User: My target is an FHA domain-containing protein from Streptomyces, possibly just one domain of it: MLLICSDPCLELSHGPGAPLTLGRHPDWAPDTAAVFADRPKVSRRHVSITVEPDGRAWAEEPPEGSHNGTFINGAKLMPGVRTPLRDDDQLRLGLRISITVRLYGPGTGAS

My starting binder is this nanobody: DVQLQASGGGSVQAGGSLRLSCVASQNISDARWAGWYRQVPGSQRERVALITRHVKAYAGSVEGRFTISRDNAKNSIYLQMNNLKPEDSAVYYCRALWDGSYWGQGTQVTVSS

Computed backbone of the complex, before any changes:
Amino acid sequence: MLLICSDPCLELSHGPGAPLTLGRHPDWAPDTAAVFADRPKVSRRHVSITVEPDGRAWAEEPPEGSHNGTFINGAKLMPGVRTPLRDDDQLRLGLRISITVRLYGPGTGAS
Amino acid sequence: DVQLQASGGGSVQAGGSLRLSCVASQNISDARWAGWYRQVPGSQRERVALITRHVKAYAGSVEGRFTISRDNAKNSIYLQMNNLKPEDSAVYYCRALWDGSYWGQGTQVTVSS
């Protein structure tokens, strides 16, 4: 799975295994904390991304939620609830961080 | 202590390419992040690219032209710089964060018209 954002200009690659955590907290979200340091509307613990071995992908906010929301194609996520991610989805963190989702094929033959 | 050795700078004409390398004395796979910075005289050092286990990030001015990469087996990070412009002329520094952050020595990149 590839996540692409043009502002900030970033590219994330993530596969099956431990969740990829997005946010500003250097320990909770080590992959994005430095990139989002100047984006205060991104929460310290904003959203987690999981990829299953079969290629299904999910987004989930922590139980406390995010301060400015997480949105998939404009629909706000409920805190603590897993929401499916599909190819070409727009994942938005707060108002301004828009991420395009790219899935590279199904896992074990499911789509 | 931790050392980062940057190399690969030089002179090139506009439109050309260079590849910078930075070799770490510590396992680069254990770094929280690593990156490339550049500085022209009289300016602050700016971050050009950053790499983590899952993320590559770039300054807007180099998007689509520069690619950061990491080779854990060689304890190295790289910056492939394509379609170079005179405004890319700077001293380039690698940097990495483990428990503390460390800087490499600068390597000069000069792009002539």

How does it sit?

Model: The structures and binding effects here are all inferred by computation, not observed. Numbering runs sequentially along each chain, without an antibody scheme.

The binder's CDR2 lies alongside a target strand, with His54, Lys56 and Tyr58 making backbone-to-backbone hydrogen bonds to target Ser13, Glu11 and Cys9. Between them, Val55 rests against target Leu12 and Asp31, and Ala57 against target Leu10 and Val35. Binder Thr52 and His54 hydrogen-bond to that same Asp31. In CDR1, Arg32 forms a salt bridge with target Asp27 and bonds to the backbone of target Pro26. From the framework, Arg47 bonds to the backbone of target Ala34, and Glu63 touches target Cys9.

User: Can you tell me whether R32L/T52A/Y58Q damages the interface?

Model: Yes, predicted binding suffers badly, and no reliable bound arrangement emerges. Leucine cannot replace Arg32's salt bridge to target Asp27, and alanine lacks the hydroxyl Thr52 offers target Asp31. Those losses plausibly matter, though Y58Q may contribute. The starting design remains the parent sequence.

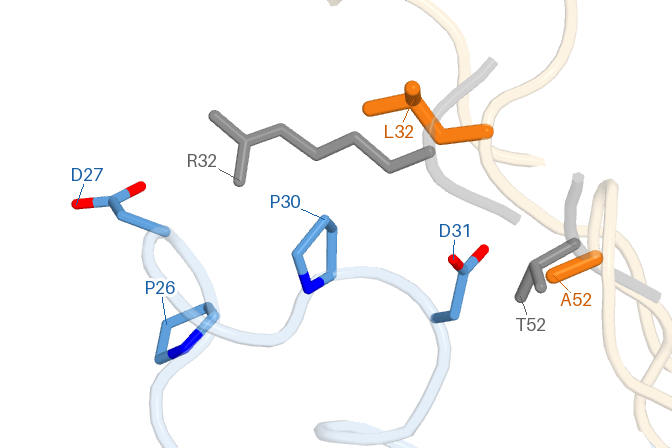
R32L and T52A near target Pro26, Asp27 and Asp31, with old side chains gray, new ones orange and target residues blue. Throughout, dashed lines are the polar contacts of just the one model drawn; only those that persist from model to model count as bonds in the text.

User: Does K56I/L97E raise, lower or preserve binding?

Model: It lowers predicted binding sharply, leaving no dependable pose. Lys56 bonds to target Glu11 through its backbone, which isoleucine could also do, but a positive charge near that acid disappears. Leu97 in CDR3 has no steady target contact, so the contacts cannot explain its role.

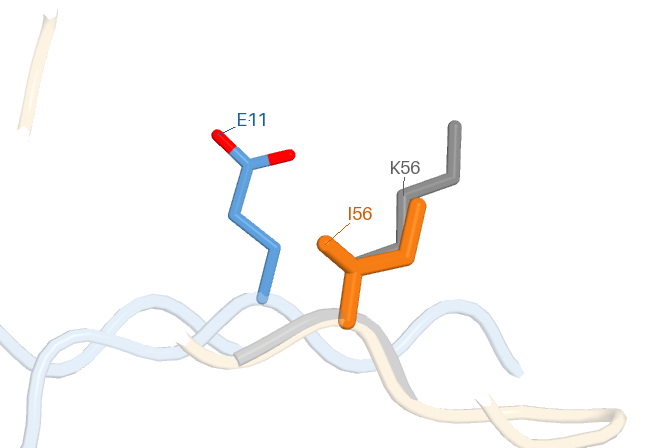
K56I beside target Glu11.

User: Would H54R/K56R/D99N hurt how the binder sticks?

Model: No, it should help, actually. Arg54 keeps histidine's contacts with target Ser13, Leu20 and Asp31, while adding a salt bridge to Asp31 and contact with target Leu12. Arg56 retains the backbone bond to target Glu11, and position 99 makes no steady contact before or after. The salt bridge is a plausible contributor, but no mutation is isolated. This becomes the parent sequence.

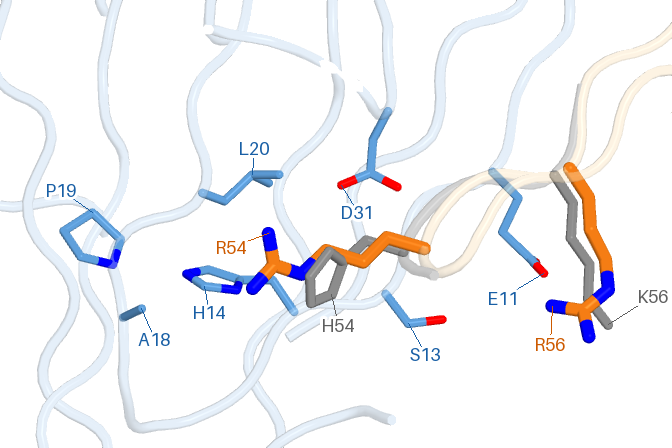
H54R and K56R with target Glu11, Ser13, Leu20 and Asp31.

User: Is R54S/V55A/Y58V damaging to the interface?

Model: No, it likely benefits binding, and all three mutations carry forward. Ser54 gives up the salt bridge and the leucine contacts but keeps its backbone bonds to target Ser13 and Asp31. Ala55 still touches target Leu12 and Asp31, Val58 still pairs with target Cys9, and binder Arg53 gains a backbone bond to Asp31. Smaller side chains may let CDR2 settle better against the target.

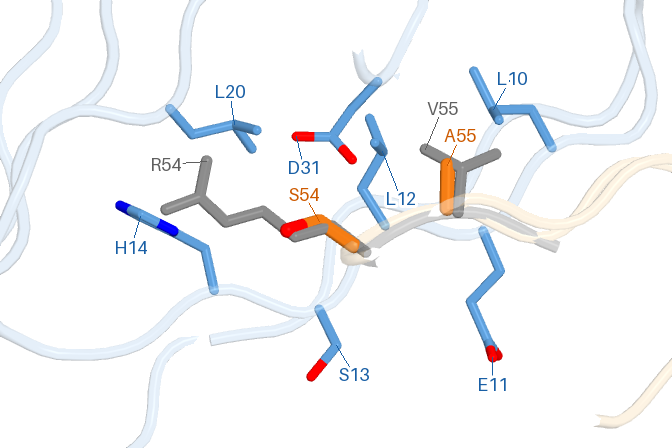
R54S and V55A with target Leu12, Ser13, Leu20 and Asp31.

User: Which way does A55V/R56K move binding?

Model: Far down, by prediction, so the parent sequence stays. Lys56 keeps the backbone bond to target Glu11, while Val55 touches target Leu12 and Val35 instead of Leu12 and Asp31. Binder Thr52 shifts its bond to the backbone of Asp31, and Ser54 loses its bond to that residue. Target Val35 loses binder Ala57 and gains Leu50. Both restored residues occur in the starting design, so their effect seems to depend on their neighbours.

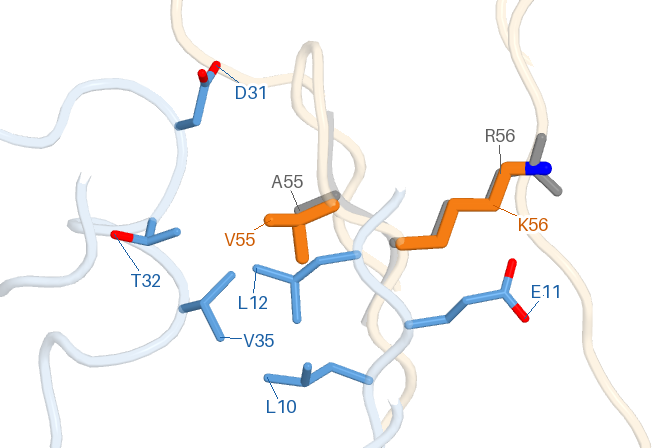
A55V and R56K with target Glu11, Leu12, Asp31 and Val35.

User: Would L50Y/R56H/A57I weaken the binder's hold?

Model: Yes, it's predicted to hurt a great deal, with no convincing complex. In the parent sequence, Leu50 meets target Ala34, and Ala57 fits against target Leu10 and Val35. Larger side chains may crowd that patch, while His56 gives up most of the positive charge near target Glu11.

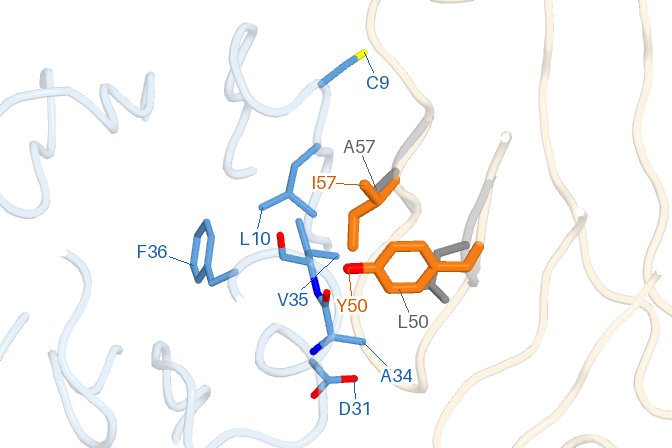
A57I and L50Y laid onto the parent's pose, near target Leu10, Ala34 and Val35.

User: Does the interface suffer with S54H/A55V/R56K?

Model: Yes, likely severely, as the model finds no trustworthy placement. This step restores the starting residues along the stretch facing target Glu11, Leu12 and Ser13. They dock in the starting design, but here Val58 and Asn99 accompany them, which again suggests that the combination matters.

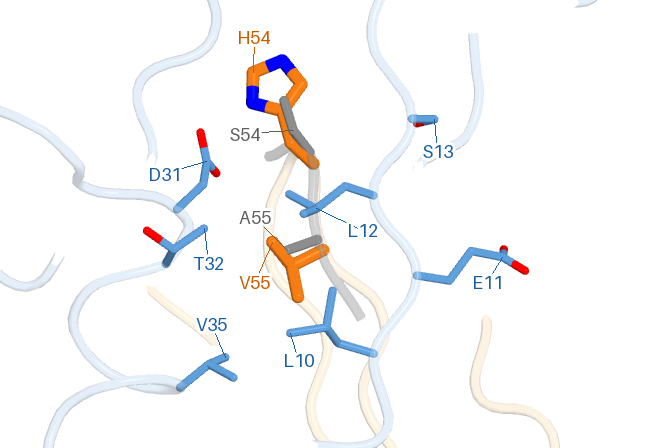
S54H and A55V with target Leu12, Ser13 and Asp31.

User: Does T52I/R53K strengthen binding, weaken it or leave it alone?

Model: It greatly weakens predicted binding, and the pose becomes uncertain. Isoleucine branches like Thr52 but has no hydroxyl for target Asp31. Arg53 bonds to that aspartate through its backbone, which lysine could preserve, so T52I is the likelier suspect, though it isn't tested alone.

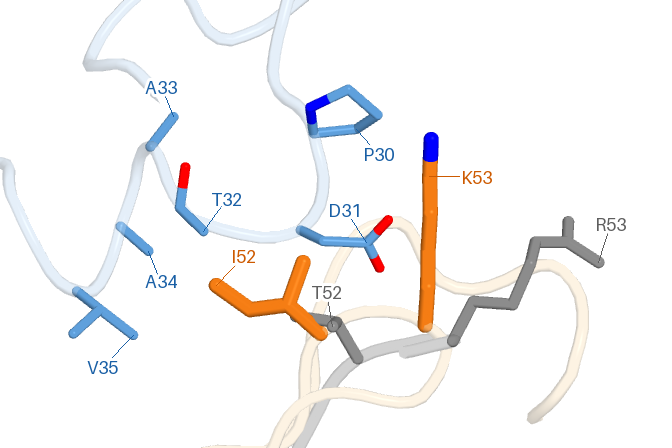
T52I and R53K laid onto the parent's pose, around target Pro30 and Asp31.

User: Would R53N/R56L hurt?

Model: Yes, it's expected to hurt substantially, and no clear binding mode remains. The binder's two arginines bond to target Asp31 and Glu11 through backbone atoms, so those contacts don't explain the drop. Removing positive charge near an acidic surface might.

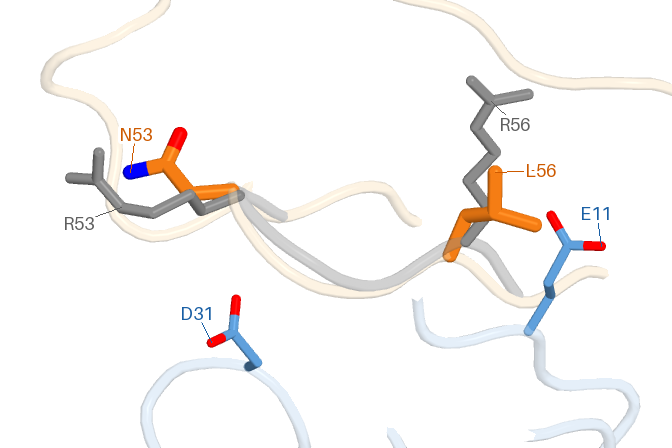
R56L and R53N laid onto the parent's pose, with target Glu11 and Asp31.

User: Can you say whether R32Y/S54K/A55R harms the interface?

Model: Yes, binding likely suffers heavily, with no credible docked structure. Tyrosine cannot form Arg32's salt bridge to target Asp27. Arginine may also be too large for Ala55's place against target Leu12 and Asp31, and the effect of Lys54 can't be separated out.

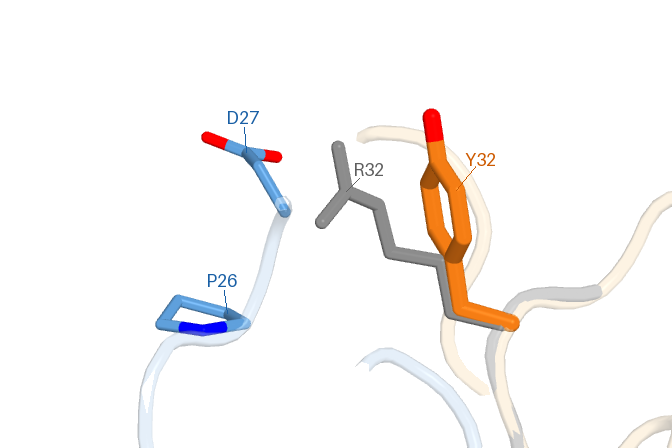
R32Y laid onto the parent's pose, beside target Pro26 and Asp27.

User: Does binding rise, fall or hold with L50F/R56K?

Model: It falls steeply in the prediction, and the binder has no settled position. Phenylalanine may fit poorly where Leu50 touches target Ala34. Lys56 keeps the charge near target Glu11, yet this is another losing step containing R56K, so arginine itself may matter in this background.

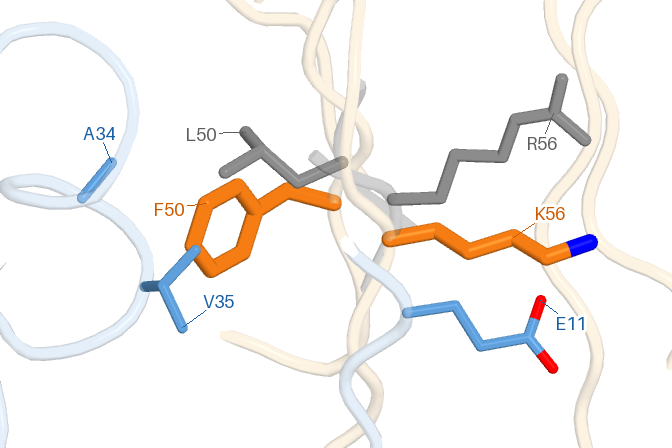
R56K and L50F with target Glu11, Ala34 and Val35.

User: Would S54R/A57E hurt how it sticks?

Model: No, it should help, and it becomes the parent sequence. Arg54 keeps serine's backbone bonds and reaches further, hydrogen-bonding to target His14 and the backbones of target Ala18 and Pro19 while lying against target Leu20. Its long side chain, tipped with hydrogen-bond donors, suits those exposed carbonyls. Glu57 keeps contact with target Val35 but not Leu10, and binder Arg47 loses its bond to target Ala34. The new contacts point to Arg54, although the mutations come together.

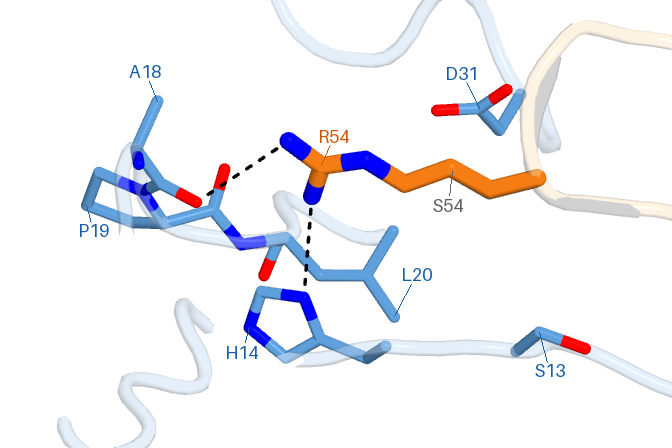
S54R with target Ser13, His14, Ala18, Pro19, Leu20 and Asp31.

User: Does L50V/R54K/R56E damage the interface?

Model: Yes, predicted binding is far worse, without a reliable pose. Lysine probably cannot reproduce Arg54's spread of bonds to target His14, Ala18 and Pro19, and Glu56 puts a negative charge near target Glu11. Leu50 only grazes target Ala34 and Val35, so its role is unclear.

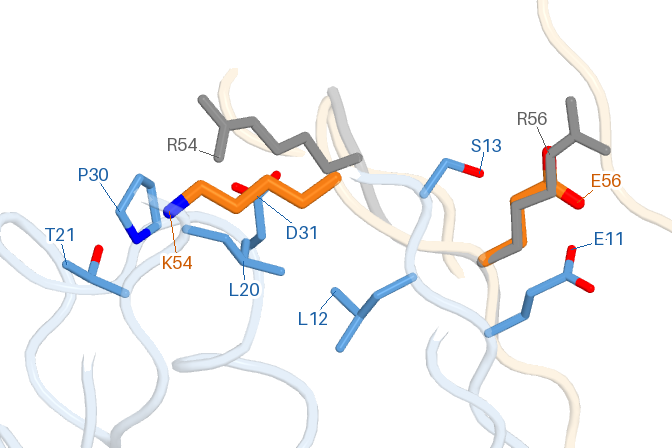
R54K and R56E laid onto the parent's pose, with target Glu11, Ser13, Leu20 and Asp31.

User: Does T52H/A55N/E57I raise, lower or preserve binding?

Model: It lowers modelled binding drastically, and docking is unresolved. Histidine may not reproduce Thr52's short reach to target Asp31, Asn55 brings a polar group against target Leu12, and Ile57 adds branching beside target Val35. Any of these could be responsible.

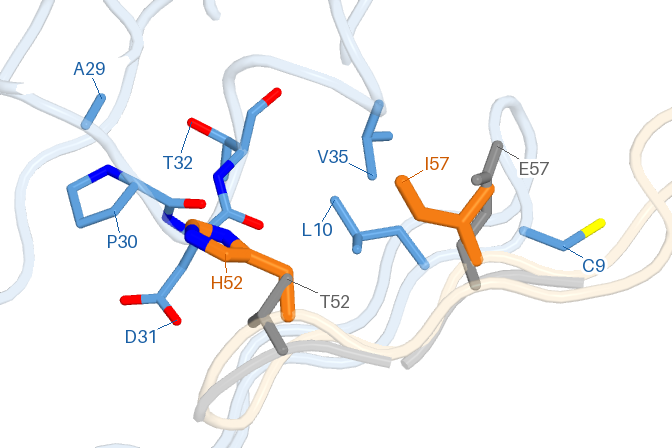
T52H and E57I laid onto the parent's pose, near target Leu10, Asp31 and Val35.

User: Would R32W/T52N/E57F loosen the binder's grip?

Model: Yes, it's predicted to hurt badly, yielding no dependable complex. Trp32 removes the charge paired with target Asp27, and Asn52 changes the geometry of the donor facing target Asp31. Phe57 puts a rigid ring beside target Val35, where flexible glutamate may fit more easily.

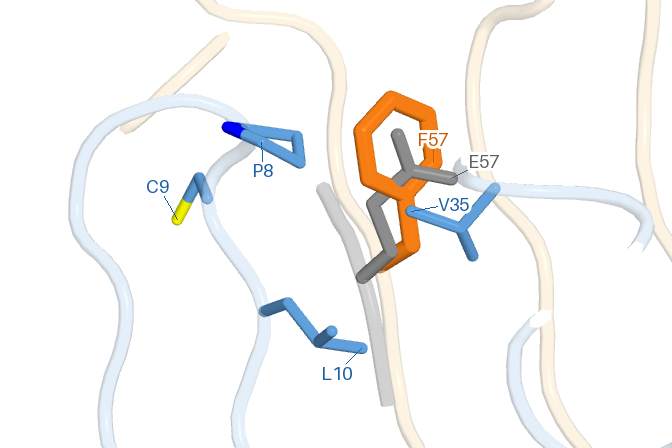
E57F with target Cys9, Leu10 and Val35.

User: Is A55V/R56L/V58L harmful to the interface?

Model: Yes, binding likely suffers greatly, and the placement is unreliable. Leucines at 56 and 58 could in principle keep the backbone bonds to target Glu11 and Cys9. Extra bulk against target Leu12 or the loss of Arg56 may be the trouble, as both recur in other losing steps.

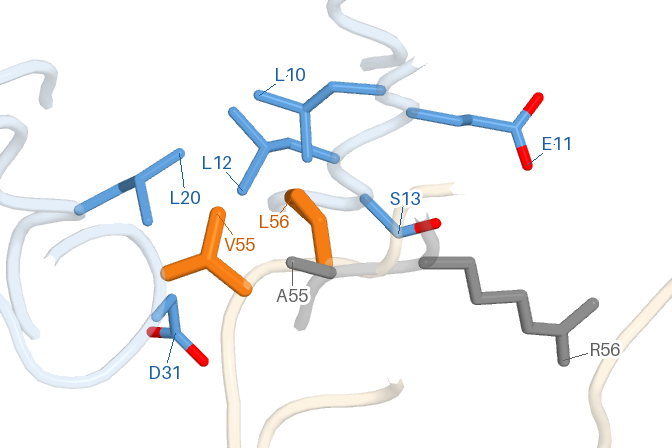
A55V and R56L laid onto the parent's pose, with target Glu11, Leu12 and Asp31.

User: What does R53Y/R54H/E57N do to binding?

Model: It lowers predicted binding by a wide margin, although the binder still docks. Tyr53 keeps the backbone bond to target Asp31. Asn57 stays against target Val35 and adds a bond to the backbone of target Cys9, which Val58 now also rests against. His54 holds target Ser13, Leu20 and Asp31 but loses arginine's bonds to target His14, Ala18 and Pro19, a plausible reason for the decline. The parent sequence stays.

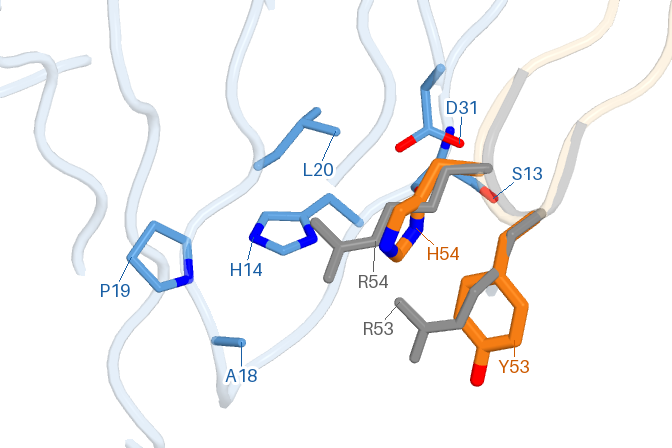
R54H and R53Y with target Ser13, His14, Ala18, Pro19 and Asp31.

User: Which design is best overall?

Model: The one carrying H54R/V55A/K56R/A57E/Y58V/D99N relative to the start. Its predicted binding is far better, and its interface is modelled with confidence: DVQLQASGGGSVQAGGSLRLSCVASQNISDARWAGWYRQVPGSQRERVALITRRAREVAGSVEGRFTISRDNAKNSIYLQMNNLKPEDSAVYYCRALWNGSYWGQGTQVTVSS

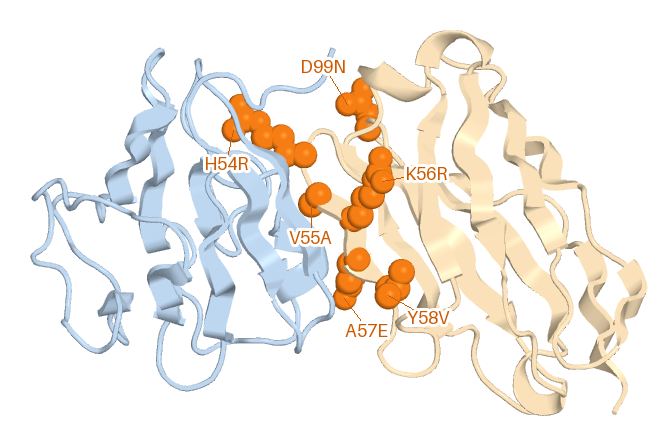
The whole final complex, with the target pale blue, the binder pale orange and side chains that differ from the start as orange spheres.

User: So what does this target want from a binder?

Model: The predictions favor a CDR2 that runs alongside the target's strand, with binder positions 54, 56 and 58 pairing backbones with target Ser13, Glu11 and Cys9. Arginine at 54 can also reach the target's His14 to Pro19 stretch, though serine features in an improvement too. Small alanine at 55 suits target Leu12, arginine at 56 is favored near target Glu11, and valine suffices at 58. Alanine or glutamate at 57 fits beside target Val35.

The target's acidic loop appears to want a hydroxyl from binder Thr52 and a backbone bond from position 53 at Asp31, plus a salt bridge from binder Arg32 at Asp27.

The predictions disfavor replacing Arg32, Thr52, Arg53 or Arg56, enlarging Ala55, using lysine at 54, or placing aromatic rings at 50 and bulky hydrophobic side chains at 57. Every step changes several residues, so these preferences are inferences from combinations.